The surface this nanobody covers is a helical face of the small ribosomal subunit protein bS20, from Candidatus Gottesmanbacteria. It is a mixed surface: greasy side chains form a patch between the helices, lysines crowd its edges, and an acidic residue sits among them. bS20 binds ribosomal RNA, which fits with its many basic residues.

Target, bS20: MPITKQAIKKMRSDRRRTDRNANTRESVRSAVKLVRKSPNAKNLAKAFMMLDKATNRHVIHKNTSARLKTRLSKLAKFV

Starting nanobody: QVQLVESGGGLVQAGGSLRLSCAASGFKRQSLWKAWYRQAPGKEREWVAAITFKQPSPKYADSVKGRFTISRDNAKNTVYLQMNSLKPEDTAVYYCYVRDAMTYWGQGTQVTVSA

Computed backbone of the complex, before any changes:
Amino acid sequence: MPITKQAIKKMRSDRRRTDRNANTRESVRSAVKLVRKSPNAKNLAKAFMMLDKATNRHVIHKNTSARLKTRLSKLAKFV
Amino acid sequence: QVQLVESGGGLVQAGGSLRLSCAASGFKRQSLWKAWYRQAPGKEREWVAAITFKQPSPKYADSVKGRFTISRDNAKNTVYLQMNSLKPEDTAVYYCYVRDAMTYWGQGTQVTVSA
């Protein structure tokens, strides 16, 4: 059974979104891990940016992001 | 209603100076983290400078230390970025970022540094 051109376009779009979300999730995990290992302003700033990106992409809930930002800020002594 | 309004961007020659402003309104308390980020064409957004309410010592990315100064005016609820000795590689859209219970990004202001 042949796949339509519209079905192929949708399959490629879905795959790209799935890949983007996986990359976003990994970027958040990596940035958070780096703050825990080396708590400084540079690493905290990166983690904030990645958490906001993940929230905008609906990879994590905004409340989860807010709580994590608070915990990371305390670890880096930026409270 | 929370708003961040950036201003002060423009075109400047290398070696020149610009001062960015980010006026914040609608906040009910002092922000814990105020920062500037920037994004050059084709590159990821990167952190530039930060200042917090509890730790008044500003922090800077290595690429801007000694050239840029972040400051704040709590009475005007405004944060500034003084940019001196500008280089073409400083060309970017500069974003204000404010965090308290929620997070807010400004719309961005273009800074272009010509050789």

Residues are numbered sequentially along each chain, so the nanobody numbers may differ from standard antibody schemes.

On the target, the site runs along helical residues from A41 to D52 and from K62 to S73, then takes in F78 and V79 near the chain's end. The greasy patch includes L44, A45, F48 and F78. Close by are D52, the acidic residue, and K69, a basic one.

The starting nanobody meets this surface with all three CDRs and a good deal of framework. In CDR1, W33 lies against L44, A45, F48 and F78. In CDR2, T52 and K59 reach F78. In CDR3, Y97 covers F48 and hydrogen-bonds to D52, while R99 and T103 work around K69. From the framework, W47 rests on A41, K42 and A45, Y37 hydrogen-bonds to the backbone of A45, and E44 forms a salt bridge with K46.

Everything here, structures and binding effects alike, is computed by a structure prediction model scoring the interface; none of it was measured. Each variant is compared with the parent, meaning the best design so far.

## T103S in CDR3

T103 sits late in CDR3, where it hydrogen-bonds to the target's D52 and K69 and also rests against K69. The mutation to serine keeps the hydroxyl and removes a methyl group.

Swapping in T103S is predicted to leave the nanobody a stronger binder of the target. S103 keeps the hydrogen bonds to D52 and K69 but gives up the packing against K69. A plausible reason is that the smaller side chain fits more easily in this polar spot. S103 is carried forward.

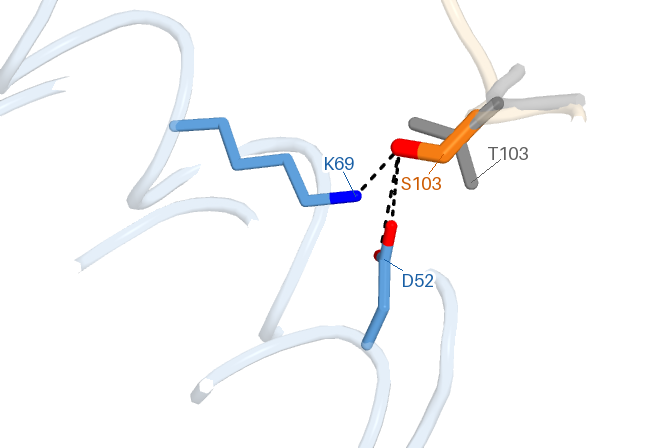
T103S in close-up, with the old side chain in gray, the new one in orange, and the target's D52 and K69 in blue. Each close-up shows one of several predicted models, with close polar atoms joined by dashes; the description keeps to bonds found in a majority of the models.

## R99F in CDR3

R99 lies against the target's F48 and K69 and hydrogen-bonds to T70. The mutation to phenylalanine trades a long, charged side chain for an uncharged aromatic ring.

The R99F variant is thought to leave this nanobody better able to bind the target. F99 still covers F48 and K69 and now packs against T70 too, in place of the hydrogen bond. W105 loses its contact with M49 along the way. Removing a positive charge from beside K69, and putting a greasy side chain against F48, probably suits this spot better. F99 joins S103 in the new parent.

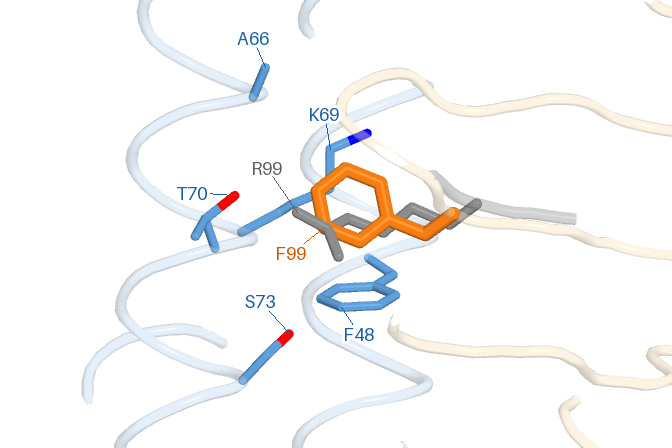
R99F in close-up, with the target's F48, A66, K69, T70 and S73.

## L32Y in CDR1

L32 is next to W33 in CDR1, but in the parent it makes no lasting contact with the target. The mutation to tyrosine offers a larger, aromatic side chain with a hydroxyl.

The complex formed by bS20 and the nanobody bearing L32Y is likely no different in strength from the parent's. Y32 does reach V79, and the binder's Q55 hydrogen-bonds to the backbone of K77. These additions appear to be worth little, perhaps because they lie at the rim of the interface. L32 stays.

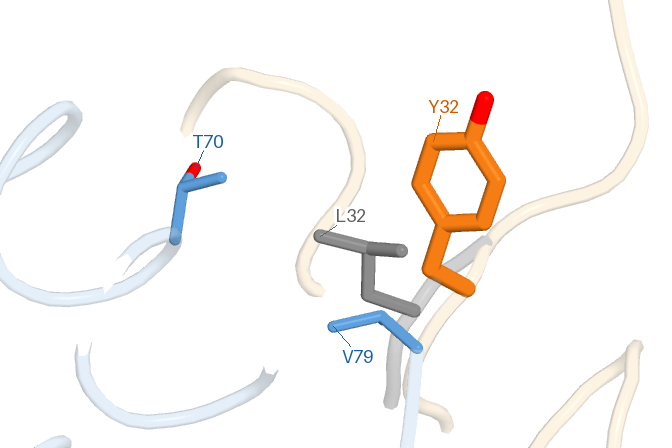
L32Y in close-up, with the target's T70 and V79.

## Y97K in CDR3

Y97 opens the target-facing part of CDR3. Its ring lies on F48, and it hydrogen-bonds to D52. The mutation to lysine replaces the ring with a flexible chain ending in a positive charge, which could in principle meet the acidic D52.

Swapping in Y97K is predicted to leave the nanobody a far weaker binder of the target. The model no longer settles on a dependable way to dock the two proteins, so there are no new contacts to interpret. The likeliest loss is the aromatic cover over F48, which lysine can't replace. The parent keeps Y97.

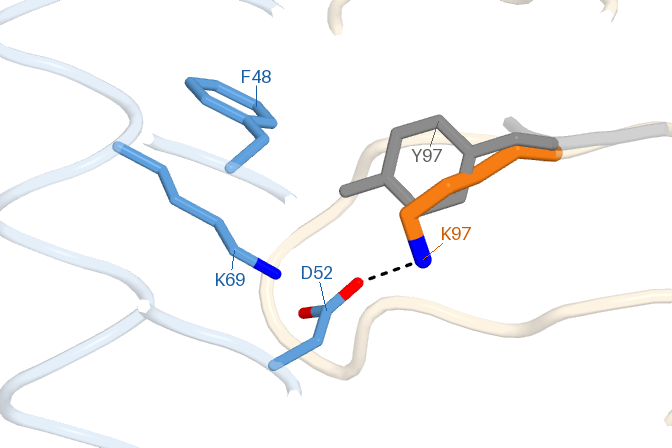
Y97K in close-up, with the target's F48, D52 and K69.

## L32F in CDR1

This is the same CDR1 position as before, where L32 has no steady partner on the target. The mutation to phenylalanine brings a ring without tyrosine's hydroxyl.

The L32F variant is thought to leave this nanobody just as able to bind the target. F32 packs against V79. Nearby in CDR2, K54 also touches V79, while Q55 contacts F78 and hydrogen-bonds to the backbone of K77. Even this larger set of contacts brings no predicted gain, so touching the end of the target chain seems to count for little. L32 remains.

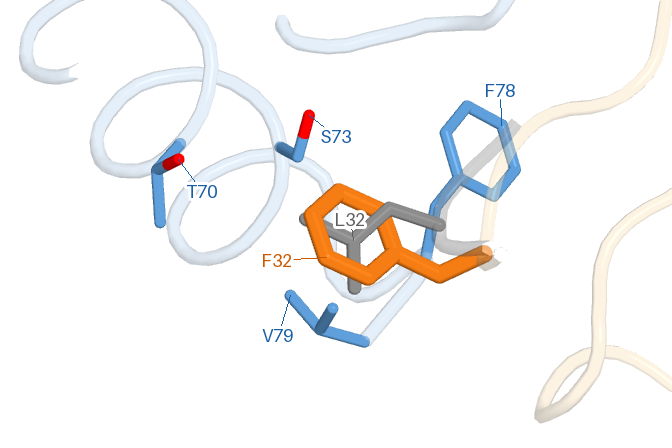
L32F in close-up, with the target's T70, S73, F78 and V79.

## Y97R in CDR3

Y97 still covers F48 and hydrogen-bonds to D52. The mutation to arginine again puts a positive charge at this position, this time on a broader, flatter group that can form several hydrogen bonds.

The complex formed by bS20 and the nanobody bearing Y97R is likely much looser than with the parent. Once more the predicted docking is too uncertain to yield contacts. As with lysine, losing the aromatic ring over F48 is the probable cause, and a positive charge near K69 is unlikely to help. Y97 stays.

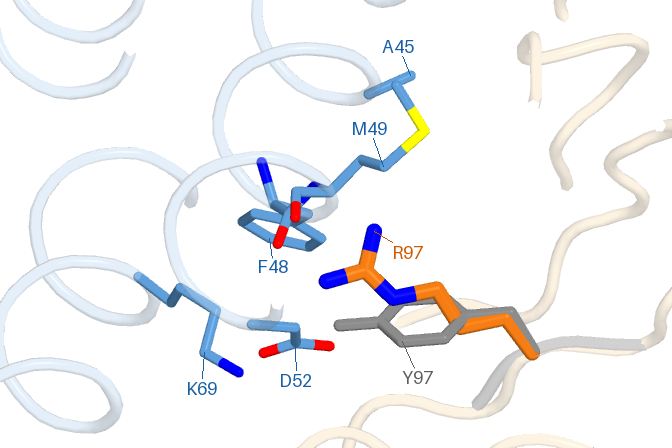
Y97R in close-up, laid onto the earlier design's pose, with the target's A45, F48, M49, D52 and K69.

## S103A in CDR3

S103, now part of the parent, hydrogen-bonds to D52 and K69. The mutation to alanine removes the hydroxyl and leaves a side chain of similar size.

Swapping in S103A is predicted to leave the nanobody an equally good binder of the target. A103 only grazes D52 and K69, so the hydrogen bonds are gone. Elsewhere, Y97 gains a hydrogen bond to K69, F99 moves from T70 to A66, and W105 touches M49. These shifts may make up for the loss. Small size seems to matter more here than the hydroxyl. The parent keeps S103.

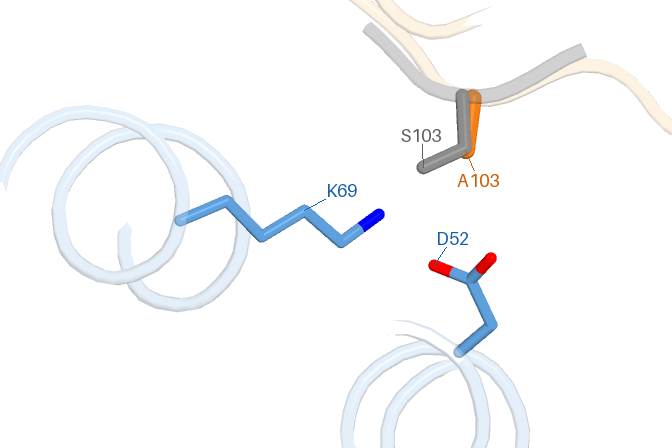
S103A in close-up, with the target's D52 and K69.

## F53V in CDR2

F53 is in CDR2, but it has no lasting contact with the target in the parent. The mutation to valine keeps the side chain greasy and makes it smaller.

The F53V variant is thought to leave this nanobody just as able to bind the target. V53 makes no steady contact either. Its neighbors do shift: K54 now packs against F78 and V79, and Q55 hydrogen-bonds to the backbone of K77. As with the L32 variants, these CDR2 contacts come without a predicted benefit. F53 is retained.

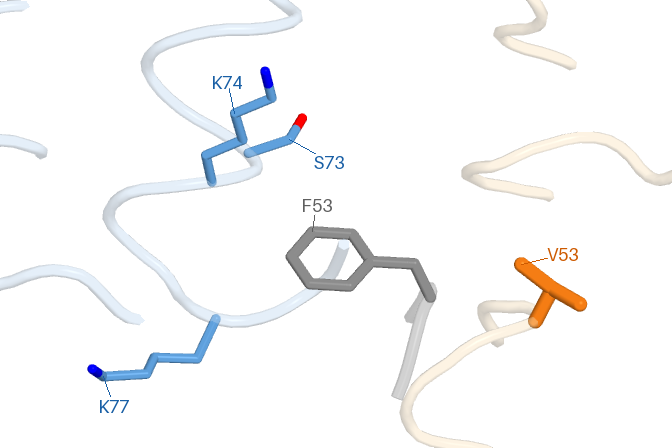
F53V in close-up, with the target's S73, K74 and K77.

## Y97I in CDR3

Y97 has the same role as before, covering F48 and hydrogen-bonding to D52. The mutation to isoleucine removes both ring and hydroxyl but, unlike lysine or arginine, adds no charge.

The complex formed by bS20 and the nanobody bearing Y97I is likely much looser than with the parent. Again the model finds no docking it can stand behind. Isoleucine is greasy, so hydrophobic character alone doesn't appear to be enough at this position. What lysine, arginine and isoleucine all lack is the aromatic ring. Y97 stays in the parent.

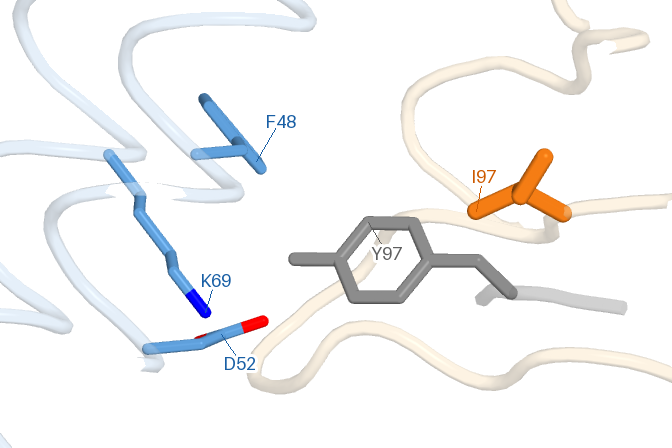
Y97I in close-up, with the target's F48, D52 and K69.

## F53W in CDR2

F53 still stands clear of the target. The mutation to tryptophan tests the opposite change in size from valine, with a much larger aromatic side chain.

Swapping in F53W is predicted to leave the nanobody an equally good binder of the target. W53 finds no steady contact, and no other contact changes. With nothing of the target in reach, the extra ring surface has nothing to cover. F53 is kept.

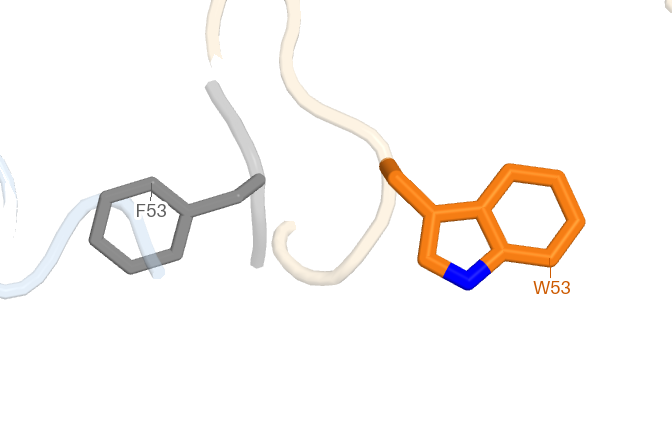
F53W in close-up, with the old binder laid onto the new pose and no target residue near enough to draw.

## F99I in CDR3

F99, gained earlier, packs against F48, K69 and T70. The mutation to isoleucine keeps a greasy side chain but drops the ring.

The F99I variant is thought to leave this nanobody just as able to bind the target. I99 holds on to F48 and loses K69 and T70, while Y97 gains contact with D52. The aromatic ring therefore doesn't seem essential at 99, as it does at 97. An uncharged, greasy side chain against F48 may be enough. The parent keeps F99.

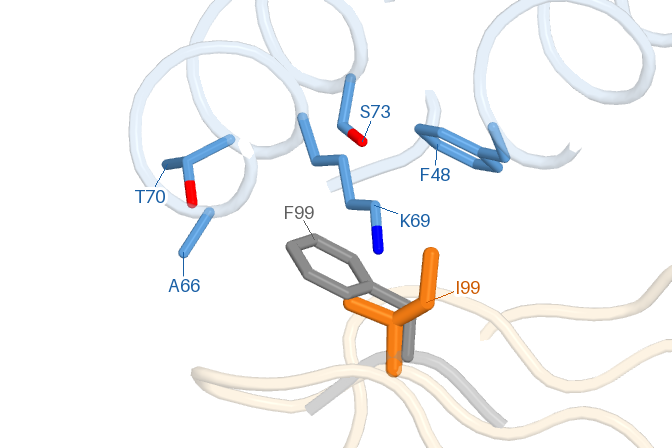
F99I in close-up, with the target's F48, A66, K69, T70 and S73.

## A101P in CDR3

A101 is in the middle of CDR3 and has only a glancing contact with A66. The mutation to proline adds a little bulk and locks part of the backbone into a ring.

The complex formed by bS20 and the nanobody bearing A101P is likely tighter than with the parent. Yet P101 touches the target only lightly, at A66 and T70, and W33 loses a contact with A41. The contacts don't explain the gain. Proline does restrict the backbone, which might steady the loop, but nothing here shows that directly. P101 is carried forward with F99 and S103.

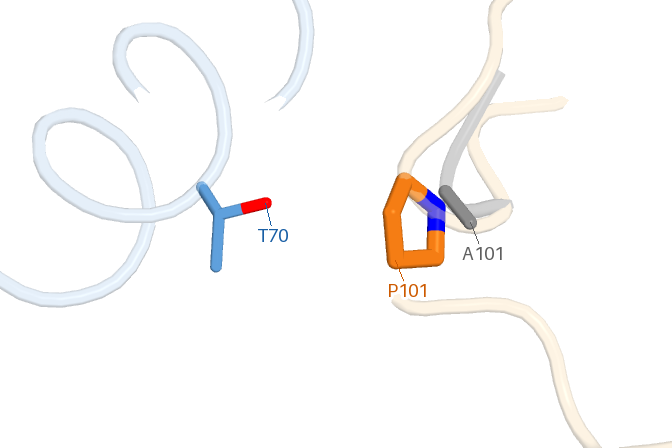
A101P in close-up, with the target's T70.

## W33L in CDR1

In the new parent, W33 packs against L44, F48 and F78 and hydrogen-bonds to S73. The mutation to leucine keeps the side chain greasy but makes it much smaller, with no ring and no hydrogen-bonding group.

Swapping in W33L is predicted to leave the nanobody a far weaker binder of the target. L33 keeps only F78; L44, F48 and the hydrogen bond to S73 are all lost. Leucine is probably too small to span the patch that tryptophan covers. W33 stays.

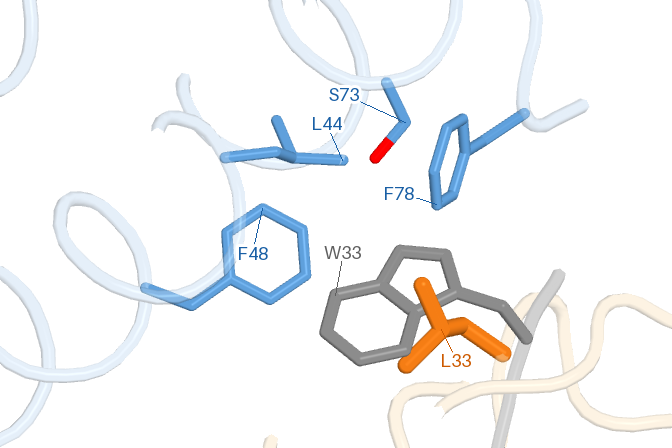
W33L in close-up, with the target's L44, F48, S73 and F78.

## S103H in CDR3

S103 hydrogen-bonds to D52 and K69. The mutation to histidine keeps some hydrogen-bonding ability but adds a bulky ring.

The S103H variant is thought to leave this nanobody far less able to bind the target. No reliable docking emerges, so its contacts can't be read. Size is the likely problem: serine and alanine do equally well here and threonine somewhat worse, all of them much smaller than histidine. S103 remains.

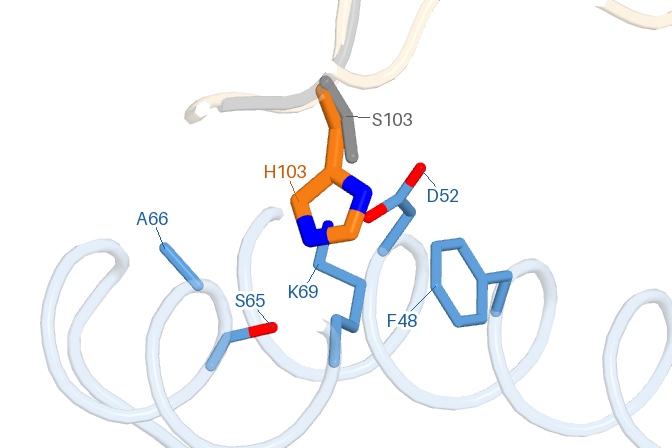
S103H in close-up, laid onto the earlier design's pose, with the target's F48, D52, S65, A66 and K69.

## Y97K on the newer parent

This mutation returns, now alongside P101. In this parent Y97 still covers F48, though its hydrogen bond to D52 is no longer seen.

The complex formed by bS20 and the nanobody bearing Y97K is likely much looser than with the parent. This time the contacts can be read. K97 forms a salt bridge with D52, but it also sits close to K69, which carries the same charge, and the packing on F48 is gone. The salt bridge evidently doesn't make up for the lost ring. Y97 stays.

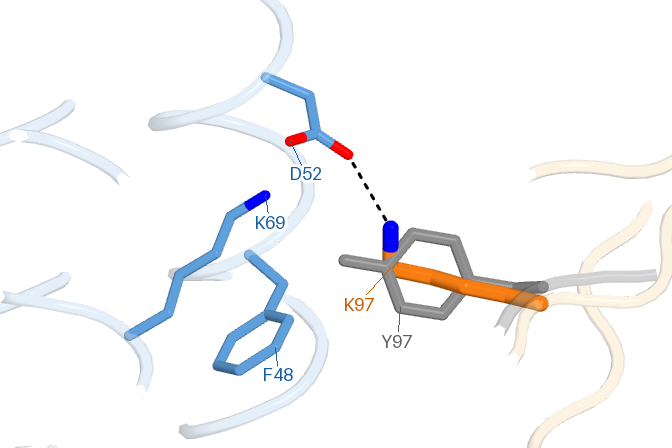
Y97K in close-up on the newer parent, with the target's F48, D52 and K69.

## K59R in CDR2

K59, at the end of CDR2, lies along A41 and F78. The mutation to arginine keeps the positive charge and changes the shape of the group that carries it.

Swapping in K59R is predicted to leave the nanobody an equally good binder of the target. R59 packs against the same two residues, and M102 in CDR3 picks up a contact with A66. Two long side chains of like charge probably do the same job here. K59 is kept.

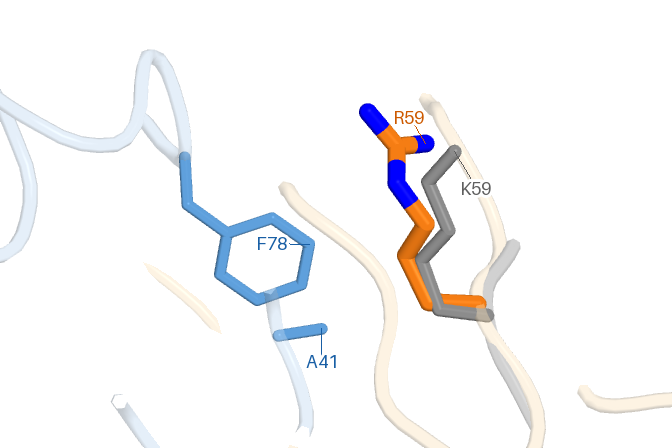
K59R in close-up, with the target's A41 and F78.

## L32I in CDR1

In the current parent, L32 lightly brushes T70, F78 and V79. The mutation to isoleucine changes only the branching of a greasy side chain of the same size.

The L32I variant is thought to leave this nanobody just as able to bind the target. I32 packs more firmly against V79, with no visible payoff, as with the two aromatic side chains tried here. L32 stays.

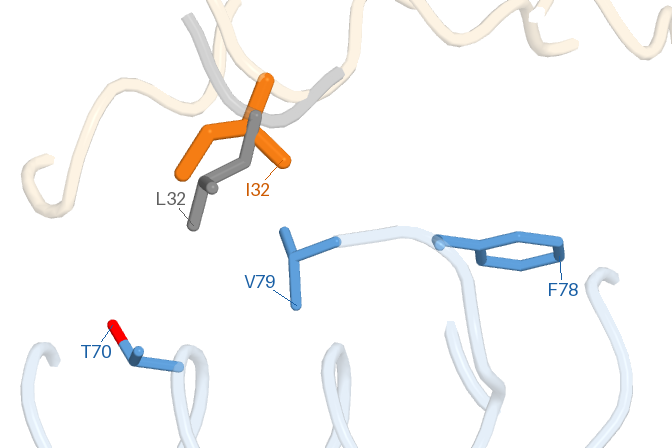
L32I in close-up, with the target's T70, F78 and V79.

## F53Y in CDR2

F53 still has no steady contact with the target. The mutation to tyrosine adds a hydroxyl to the ring.

The complex formed by bS20 and the nanobody bearing F53Y is likely no different in strength from the parent's. Y53 doesn't reach the target either, so its added polarity has no partner there. The parent is unchanged.

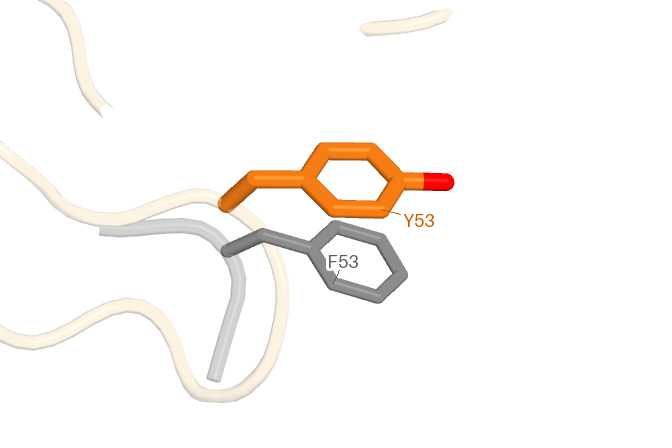
F53Y in close-up, with no target residue near enough to draw.

## The final design

The best design overall carries R99F/A101P/T103S, all in CDR3. It is predicted to bind far better than the starting nanobody, with a confidently modelled interface.

Final nanobody: QVQLVESGGGLVQAGGSLRLSCAASGFKRQSLWKAWYRQAPGKEREWVAAITFKQPSPKYADSVKGRFTISRDNAKNTVYLQMNSLKPEDTAVYYCYVFDPMSYWGQGTQVTVSA

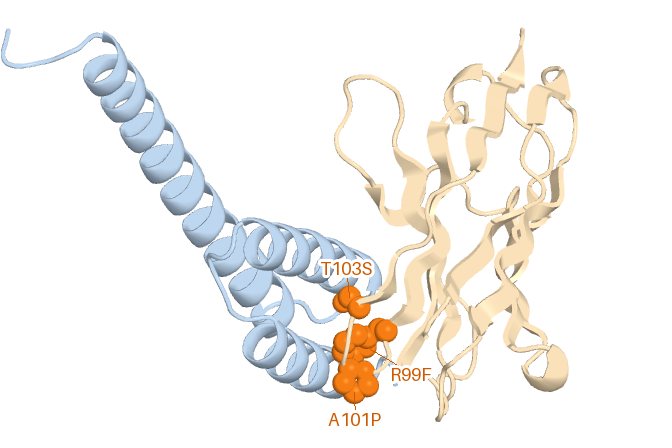
The whole final complex, with the target in pale blue, the binder in pale orange, and the side chains that differ from the start as orange spheres.

## What this target wants from a binder

The predictions favor aromatic cover over the greasy patch around F48. Tyrosine at 97 is the clearest case: lysine, arginine and isoleucine all cost a great deal there, and even a salt bridge to D52 doesn't rescue lysine. Tryptophan at 33 matters as much, since leucine loses most of its contacts and much of the predicted strength.

Position 99 also faces F48 but is less particular. Phenylalanine and isoleucine are predicted to do equally well, and phenylalanine beats arginine, so a greasy, uncharged side chain looks like the safer choice beside K69. Position 103, between D52 and K69, favors something small: serine or alanine, then threonine, with histidine far behind. Proline at 101 is favored over alanine, for reasons the contacts leave open.

Other positions leave more freedom. At 59, lysine and arginine are interchangeable along A41 and F78. At 32 and 53, every replacement tried is predicted to change nothing, and the extra contacts that sometimes appear around K77, F78 and V79 bring no gain. The framework contacts, such as W47 on A41, K42 and A45 and the salt bridge from E44 to K46, persist in the final design, but no mutation tests how much they matter.

For a new binder to this face, the predictions favor securing the rings over F48 and its neighbors first, keeping side chains small between D52 and K69, and avoiding positive charge next to K69. A contact gained at the rim is a poor trade for one lost at the center.